A leucine, set between a glutamate and a histidine on a helix, lay at the heart of the site on the target, a PAS domain-containing protein from Cyanophyceae. The binder was a 63-residue miniprotein. None of these binders was made or assayed, so every structure and outcome is a computed prediction.

Target: MSDSWTPGAVDALRQQHNLPFVRTDAQGKVVEFNDRFRLIYGWDDRLVGQTIGMILPESFRELHHAGFSRFKLTETSKLLDHPLELATICSNGAEIRSEHFIVAECSDSGGWSFAATLRPLEGPHAC

Starting binder: MTLEEIRRLSREEIERLGSAAERPFGDHFAALYREWERNPDDEEVRRKLASFLQYYLAVFEPQ

This is the structural model for those sequences.
């Protein structure tokens, strides 16, 4: 009794090749990002395996950890499925105000994954 | 809660959120709030406070 194939929420975001895209595992560790994300925010492959919290201001790190802990308990979050404006940290430490759109997806084996597209909000820039 | 709704919160309501928050979140509210008191027209300070409150409420608000 399998459903017909449809793209999952993460795949839908990944297919938006013109937007910065990043994905994490269930613990918020970065597993992939696209070329647009690298171009705009300057991160390289050393971000893989690090907490996605590294792209948020340091003051948000504890809050980010709390968000994942609460998600584990409730499997819901009001951070998901709508635009969210956040200061976003480039690899060189610069901030770019950005609109995040975050989704979550549970695999058939029960593992959660999180993904976001980002949109810089002020003028053209790259880090 | 929307950013516009957060911008309409009173001083007392912000202080209540900070006092009820577990550390270090309460400490972060206090720091941002003091900076805002010193610089009430600074757009960056207002943006930081609003963004932190929106994120906090999205994590902890039960609705």
């Amino acid at each position: 009794m399998s459903d017909s194939w449809t793209p999952g929420a993460v795949d839908a975001l990944r297919q938006q090749h013109n937007l910065p895209f990043v994905r994490t595992d269930a613990q918020g560790k970065v597993v992939e990002f696209n070329d647009r994300f690298r171009l705009i925010y300057g991160w390289d492959d050393r971000l893989v395996g690090q907490t996605i919290g590294m792209i948020l201001p340091e003051s948000f790190r504890e809050l980010h950890h709390a968000g994942f802990s609460r998600f584990k308990l409730t499997e819901t979050s009001k951070l998901l499925d709508h635009p969210l404006e956040l200061a976003t940290i480039c690899s060189n430490g610069a901030e770019i105000r950005s609109e995040h759109f975050i989704v979550a997806e549970c695999s058939d084996s029960g593992g959660w994954s999180f993904a976001a597209t980002l949109r810089p909000l002020e003028g053209p820039h790259a880090c | 809660m929307t950013l516009e709704e957060i911008r309409r919160l009173s001083r007392e309501e912000i202080e209540r959120l900070g006092s009820a928050a577990e550390r270090p979140f309460g400490d972060h509210f206090a720091a941002l709030y003091r900076e805002w008191e010193r610089n009430p027209d600074d757009e960056e300070v207002r943006r930081k406070l609003a963004s932190f409150l929106q994120y906090y409420l999205a994590v902890f608000e039960p609705q």

Each mutant was compared with the parent, the best design up to that point.

Phe25Ile altered a third-helix residue that lay against the target's Glu62 and Leu63. Per the model, it probably enhanced recognition greatly, and the mutant became the parent. Isoleucine touched the same partners, so the contacts did not explain the gain.

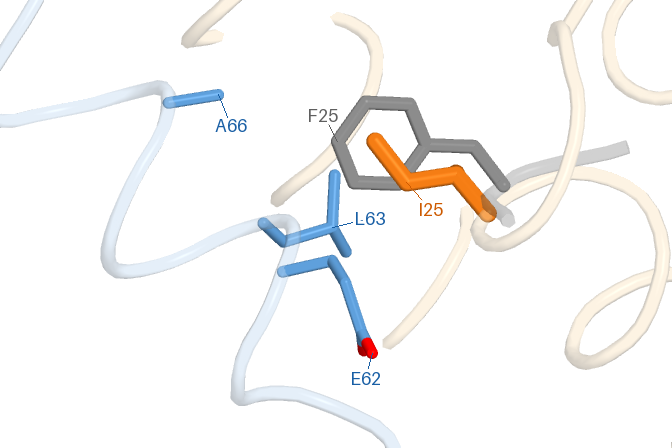
Phe25Ile, with the old side chain gray, the new one orange, and target Glu62, Leu63 and Ala66 blue. Dashes in these pictures mark polar contacts in a single prediction; a bond that most other predictions lack is treated as absent in the text.

Tyr55Phe removed the hydroxyl from a fourth-helix ring nestled among target Phe60, Leu63, His64, Leu79 and Leu86. The model returned impaired binding, and tyrosine stayed. Phenylalanine kept those neighbors and added Leu84, which suggested that the hydroxyl contributed something beyond packing.

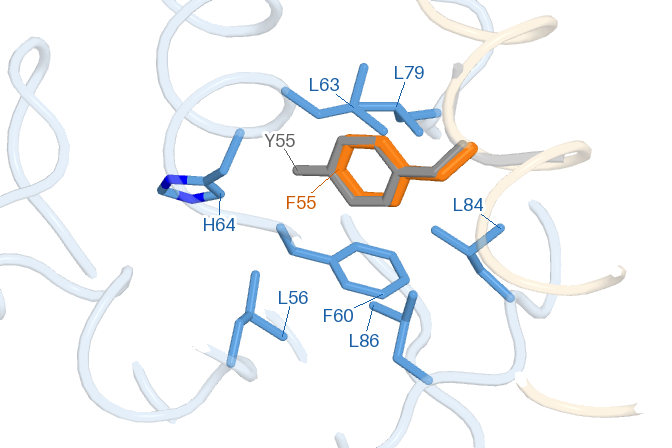
Tyr55Phe with target Phe60, Leu63, His64, Leu79, Leu84 and Leu86.

His28Glu replaced a third-helix residue that touched target Ser59 and hydrogen-bonded to Glu62. It was a probable improvement and was carried forward. Glutamate lay against target Ser59, Phe60 and Glu62 and hydrogen-bonded to the backbone of Arg61, Glu62 and Leu63. Carboxylates suit the free amides near the start of a helix, a likely source of the gain.

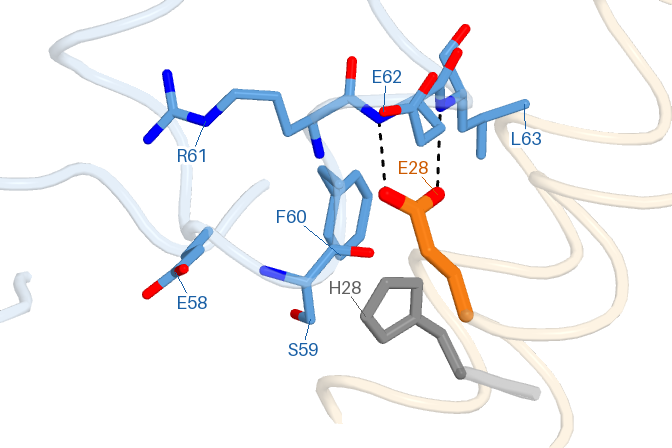
His28Glu with target Glu58 through Leu63.

Phe52Asp exchanged a fourth-helix ring resting on target Phe60 and Leu63 for an acid. In this binder, it sharply reduced predicted binding and was discarded. No reliable complex emerged, presumably because a charge was costly to bury against those oily side chains.

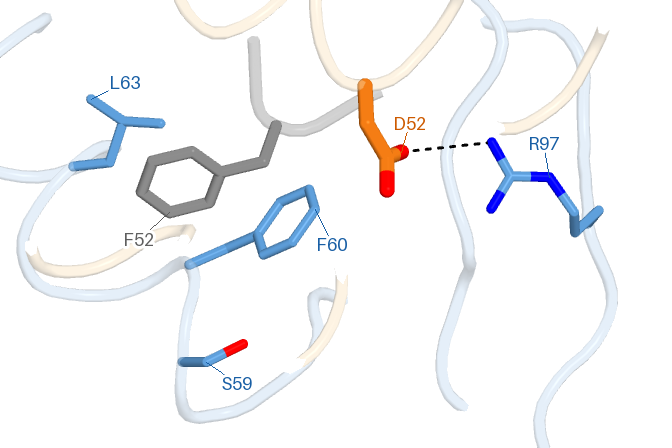
Phe52Asp with target Ser59, Phe60, Leu63 and Arg97.

Glu28Tyr+Tyr55Arg changed both the backbone-bonding glutamate and the ring beside the target's leucines. The model indicated severely impaired recognition, and the parent stood. The binder's position became uncertain. Either the lost carboxylate or a charge among the leucines could have been responsible.

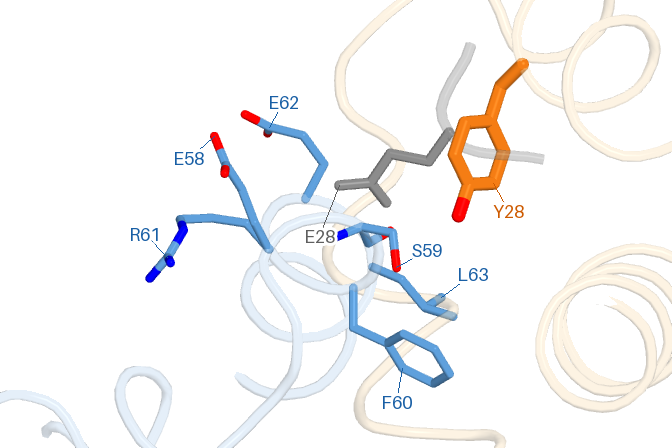
Glu28Tyr, overlaid on the parent's pose, with target Glu58 through Leu63.

Leu32Thr shortened a third-helix side chain that leaned on target Ser59. Computed binding came out much weaker, and leucine was kept. Threonine made no lasting contact, and binder Glu28 lost its hold on target Phe60 and the Arg61 backbone. Leucine may have braced that arrangement.

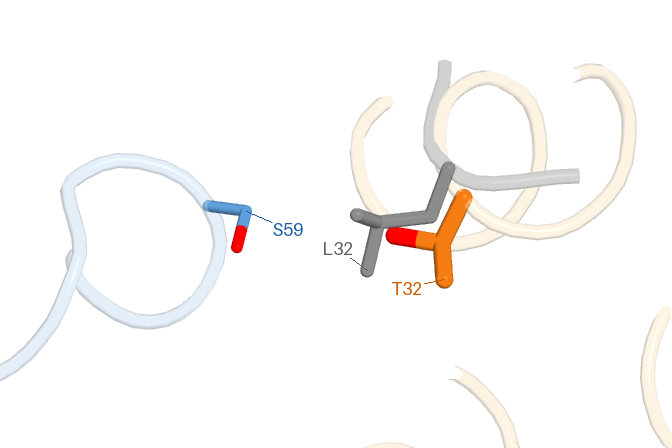
Leu32Thr with target Ser59.

Phe60Leu trimmed the binder's fourth-helix ring that covered target Ala66 and Arg70. The verdict was a probable large impairment, and the swap was dropped. Leucine only grazed target Leu63 and Arg70, while binder Val59 no longer packed against Arg70. A broad, flat face apparently suited this surface better.

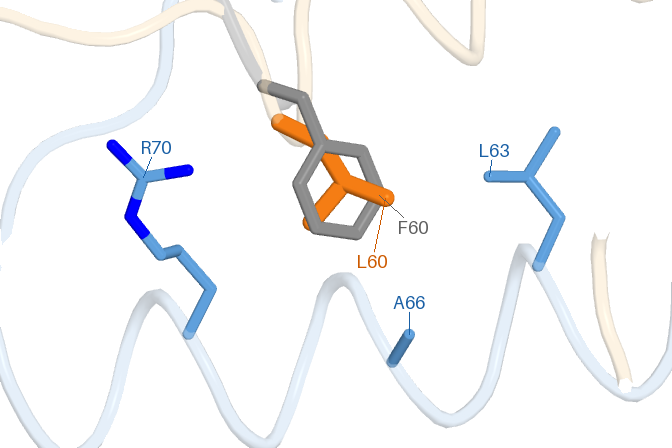
Binder Phe60Leu with target Leu63, Ala66 and Arg70.

Lys48Gln+Tyr55His altered a fourth-helix lysine paired with target Glu95, along with the tyrosine among the leucines. Together they cut predicted binding steeply and were rejected. The model found no dependable docking. The blame could not be divided between the neutralized lysine and the smaller, more polar ring.

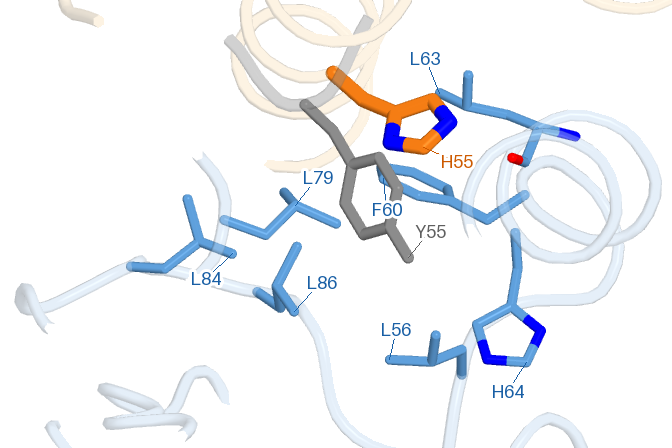
Tyr55His, overlaid on the parent's pose, with target Phe60, Leu63, His64, Leu79 and Leu86.

Ser51Val+Phe60Tyr changed a fourth-helix serine bonded to the backbone of target Glu85, and the ring over Ala66 and Arg70. According to the model, recognition probably suffered greatly, so neither was kept. No convincing pose remained. One swap removed a hydroxyl and the other added one, and their effects were inseparable.

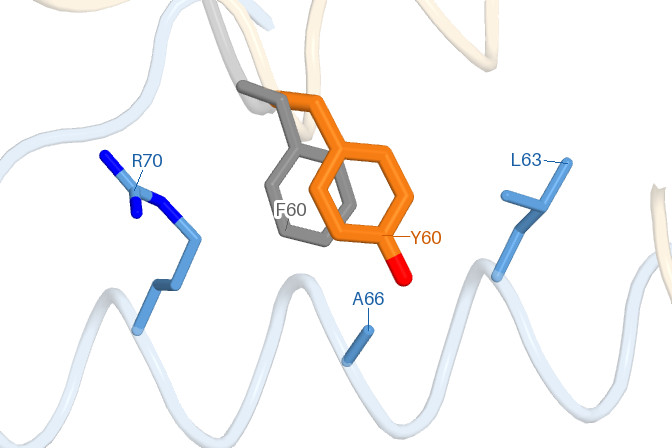
Binder Phe60Tyr with target Leu63, Ala66 and Arg70.

Val59Tyr enlarged a fourth-helix residue that fitted against target Gly67, Arg70 and Leu79, its backbone hydrogen-bonded to Arg70. The model reported much poorer binding, and valine stayed. The mutant could not be placed with confidence. The hollow over the glycine probably had room only for a compact side chain.

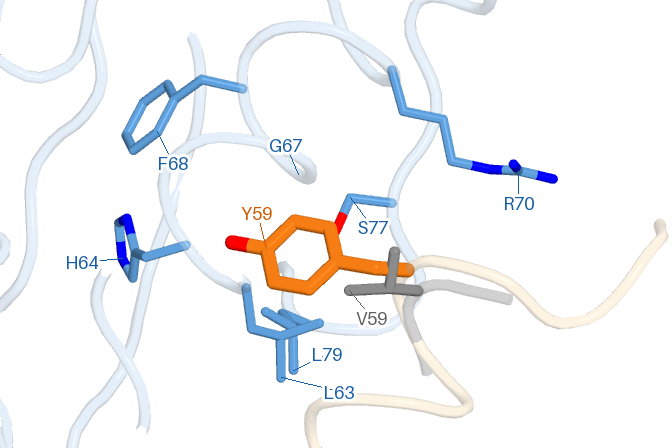
Val59Tyr with target Leu63, His64, Gly67, Arg70 and Leu79.

Leu32Arg put a long, charged residue at the contact with target Ser59. This was a probable impairment, and the parent was retained. Arginine merely brushed the serine, and binder Glu28 lost the same contacts as with threonine, strengthening the inference that leucine supported it.

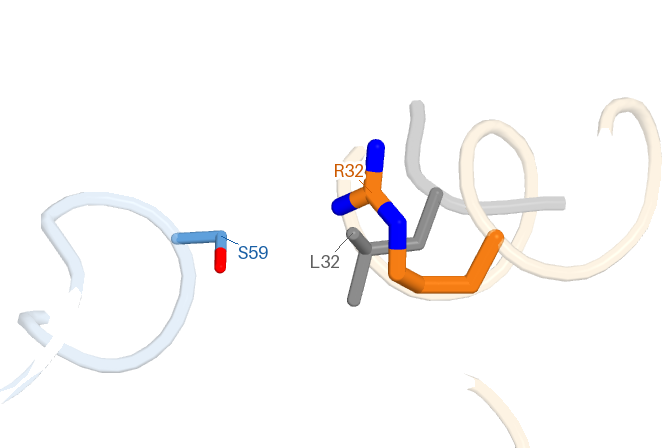
Leu32Arg with target Ser59.

Leu3Lys replaced a first-helix residue lying on target Glu85. Here the swap greatly lowered expected binding and was set aside. Despite its complementary charge, lysine formed no stable contact, and binder Arg7 lost its salt bridge to Glu85. Leucine's nonpolar packing may have helped seat this helix.

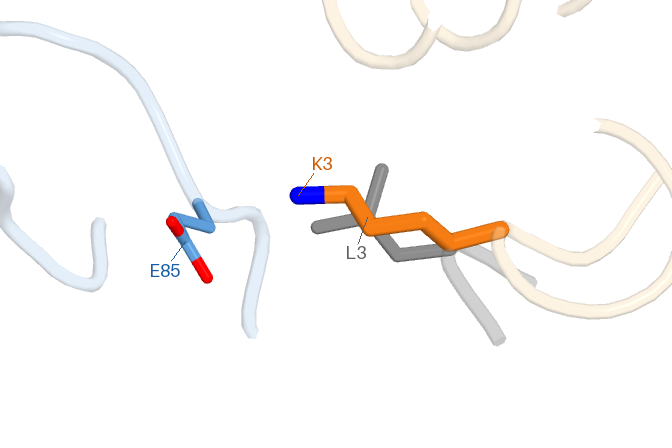
Leu3Lys with target Glu85.

Gln54Phe+Glu61Ala changed a fourth-helix glutamine against target Leu84 and a loop glutamate that skimmed Lys78. Per the model, the pair probably damaged recognition badly, and it was not adopted. No trustworthy complex formed. Crowding by the ring or loss of an acid near the lysine was possible, but neither was isolated.

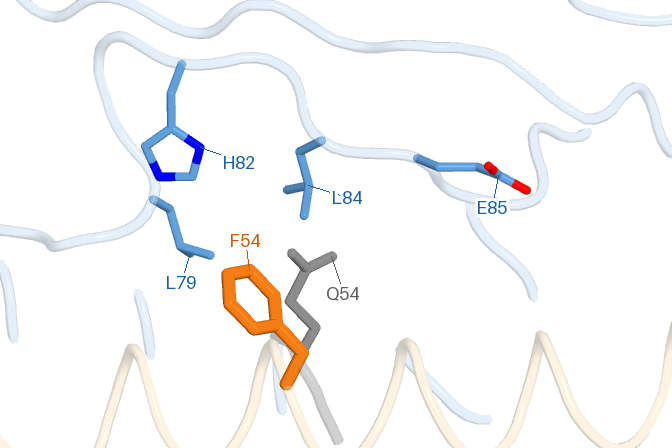
Gln54Phe with target Leu79, His82, Leu84 and Glu85.

Pro24Asp altered a third-helix residue that rested on target Glu62. Modelled binding fell a long way, and proline remained. Aspartate held no consistent contact, while binder Ile25 left Glu62 and binder Glu28 left target Phe60. Repulsion between the acids, or loss of proline's rigidity, may have shifted the helix.

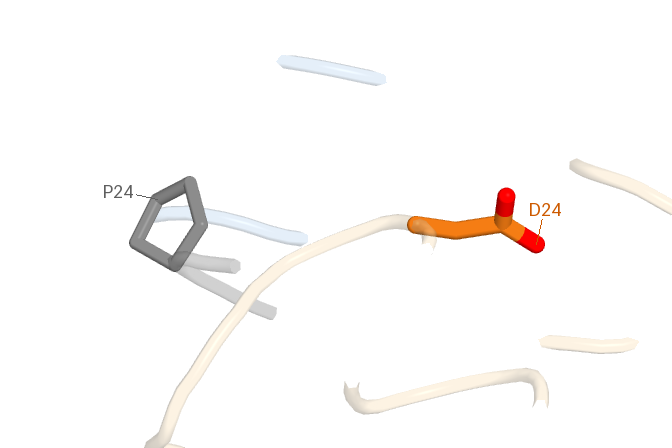
Pro24Asp, with the old binder laid onto the new pose and no target residue near enough to draw.

Pro24Arg+Glu28Tyr changed the proline on target Glu62 and the glutamate bonded to the nearby backbone. It was a probable severe impairment, leaving the parent in place. The docking was unresolved, so any attraction between arginine and Glu62 evidently failed to offset the losses.

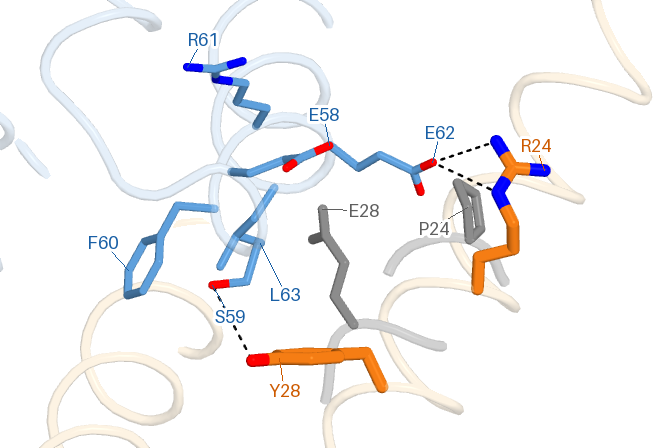
Pro24Arg+Glu28Tyr with target Glu58 through Leu63.

Arg47Phe+Lys48His replaced two fourth-helix residues, an arginine pressed against the like-charged target Arg97 and the lysine paired with Glu95. In this binder, they boosted predicted binding, and the mutant became the parent. Phenylalanine spread over the target's strand residues Glu85, Leu86, Ala87 and Arg97, and histidine hydrogen-bonded to Glu95. Binder Arg7 and Ser51 lost their bonds to Glu85. Relieved repulsion and wider packing plausibly outweighed this, though neither swap was tried alone.

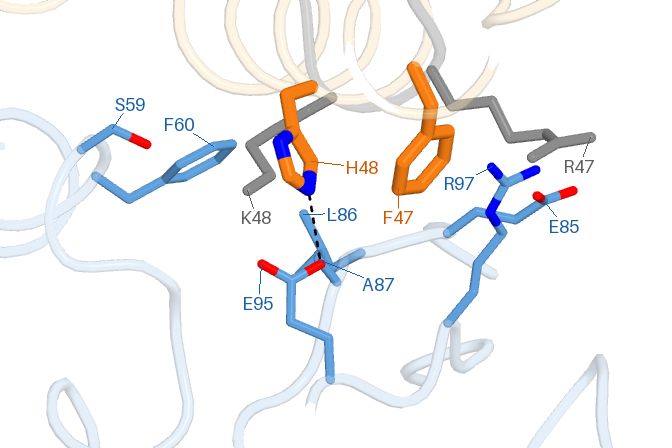
Arg47Phe+Lys48His with target Glu85, Leu86, Ala87, Glu95 and Arg97.

Glu28Ile placed a hydrocarbon at the position that bonded to the backbone of target Arg61, Glu62 and Leu63. The model indicated far weaker recognition, and glutamate was kept. No credible pose was found, consistent with a need for a hydrogen-bond acceptor here.

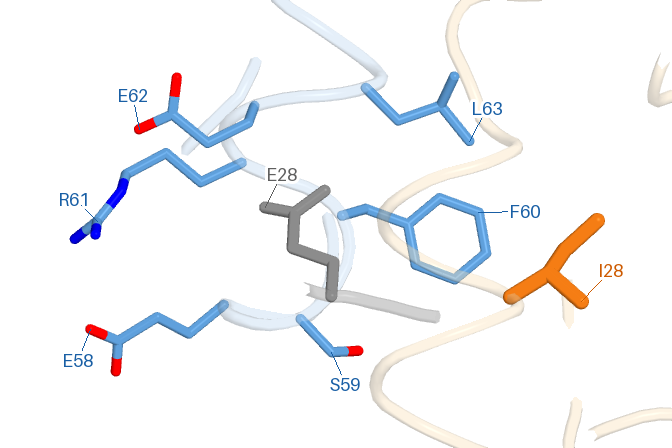
Glu28Ile, overlaid on the parent's pose, with target Glu58 through Leu63.

Phe52Lys introduced a positive charge where the ring met target Phe60 and Leu63. The computed result was greatly impaired binding, and the parent held. Lysine touched target Phe60 and hydrogen-bonded to the Ser59 backbone, but lost Leu63. As with aspartate, a charged residue seemed a poor substitute for nonpolar cover.

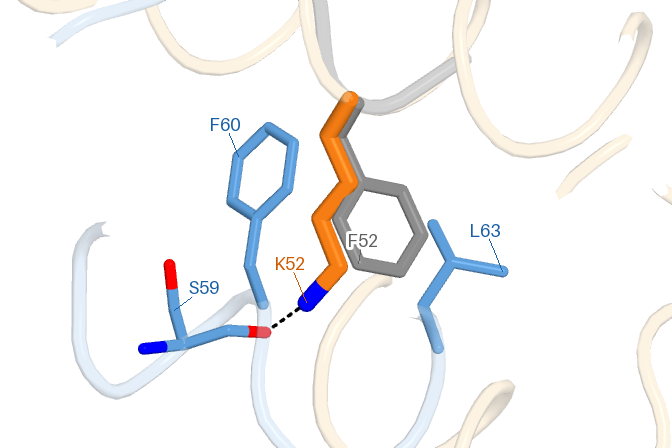
Phe52Lys with target Ser59, Phe60 and Leu63.

The best design carried Phe25Ile+His28Glu+Arg47Phe+Lys48His. It was predicted to bind far better than the starting binder, through a confidently modelled interface.

Final binder: MTLEEIRRLSREEIERLGSAAERPIGDEFAALYREWERNPDDEEVRFHLASFLQYYLAVFEPQ

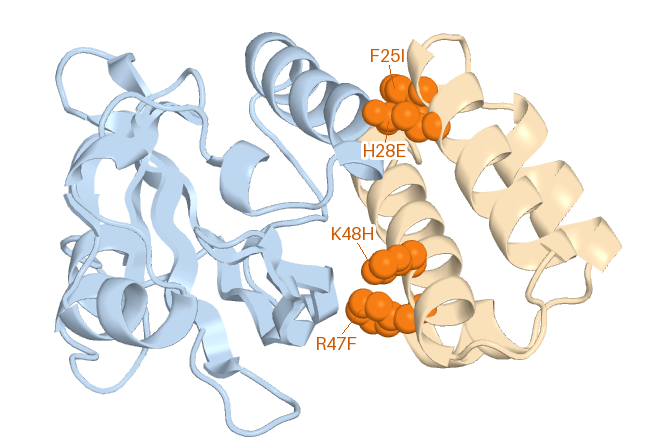
The final complex, with the target pale blue, the binder pale orange and the changed side chains as orange spheres.

The predictions favored a binder that covered the target's Phe60 and Leu63 with aromatic rings, phenylalanine at binder position 52 and tyrosine at 55, and offered a carboxylate from position 28 to the backbone of target Arg61 through Leu63. Around that glutamate they preferred proline at 24, isoleucine at 25 and leucine at 32. Toward target Gly67 and Arg70, they favored a compact valine at binder position 59 and phenylalanine at 60. Along the strands, they favored leucine at binder position 3 and, as a pair, phenylalanine at 47 and histidine at 48. They disfavored either charge at 52, bulk at 59, loss of the hydroxyl at 55 or the carboxylate at 28, and trading the nonpolar contacts at 3, 24 and 32 for polar side chains.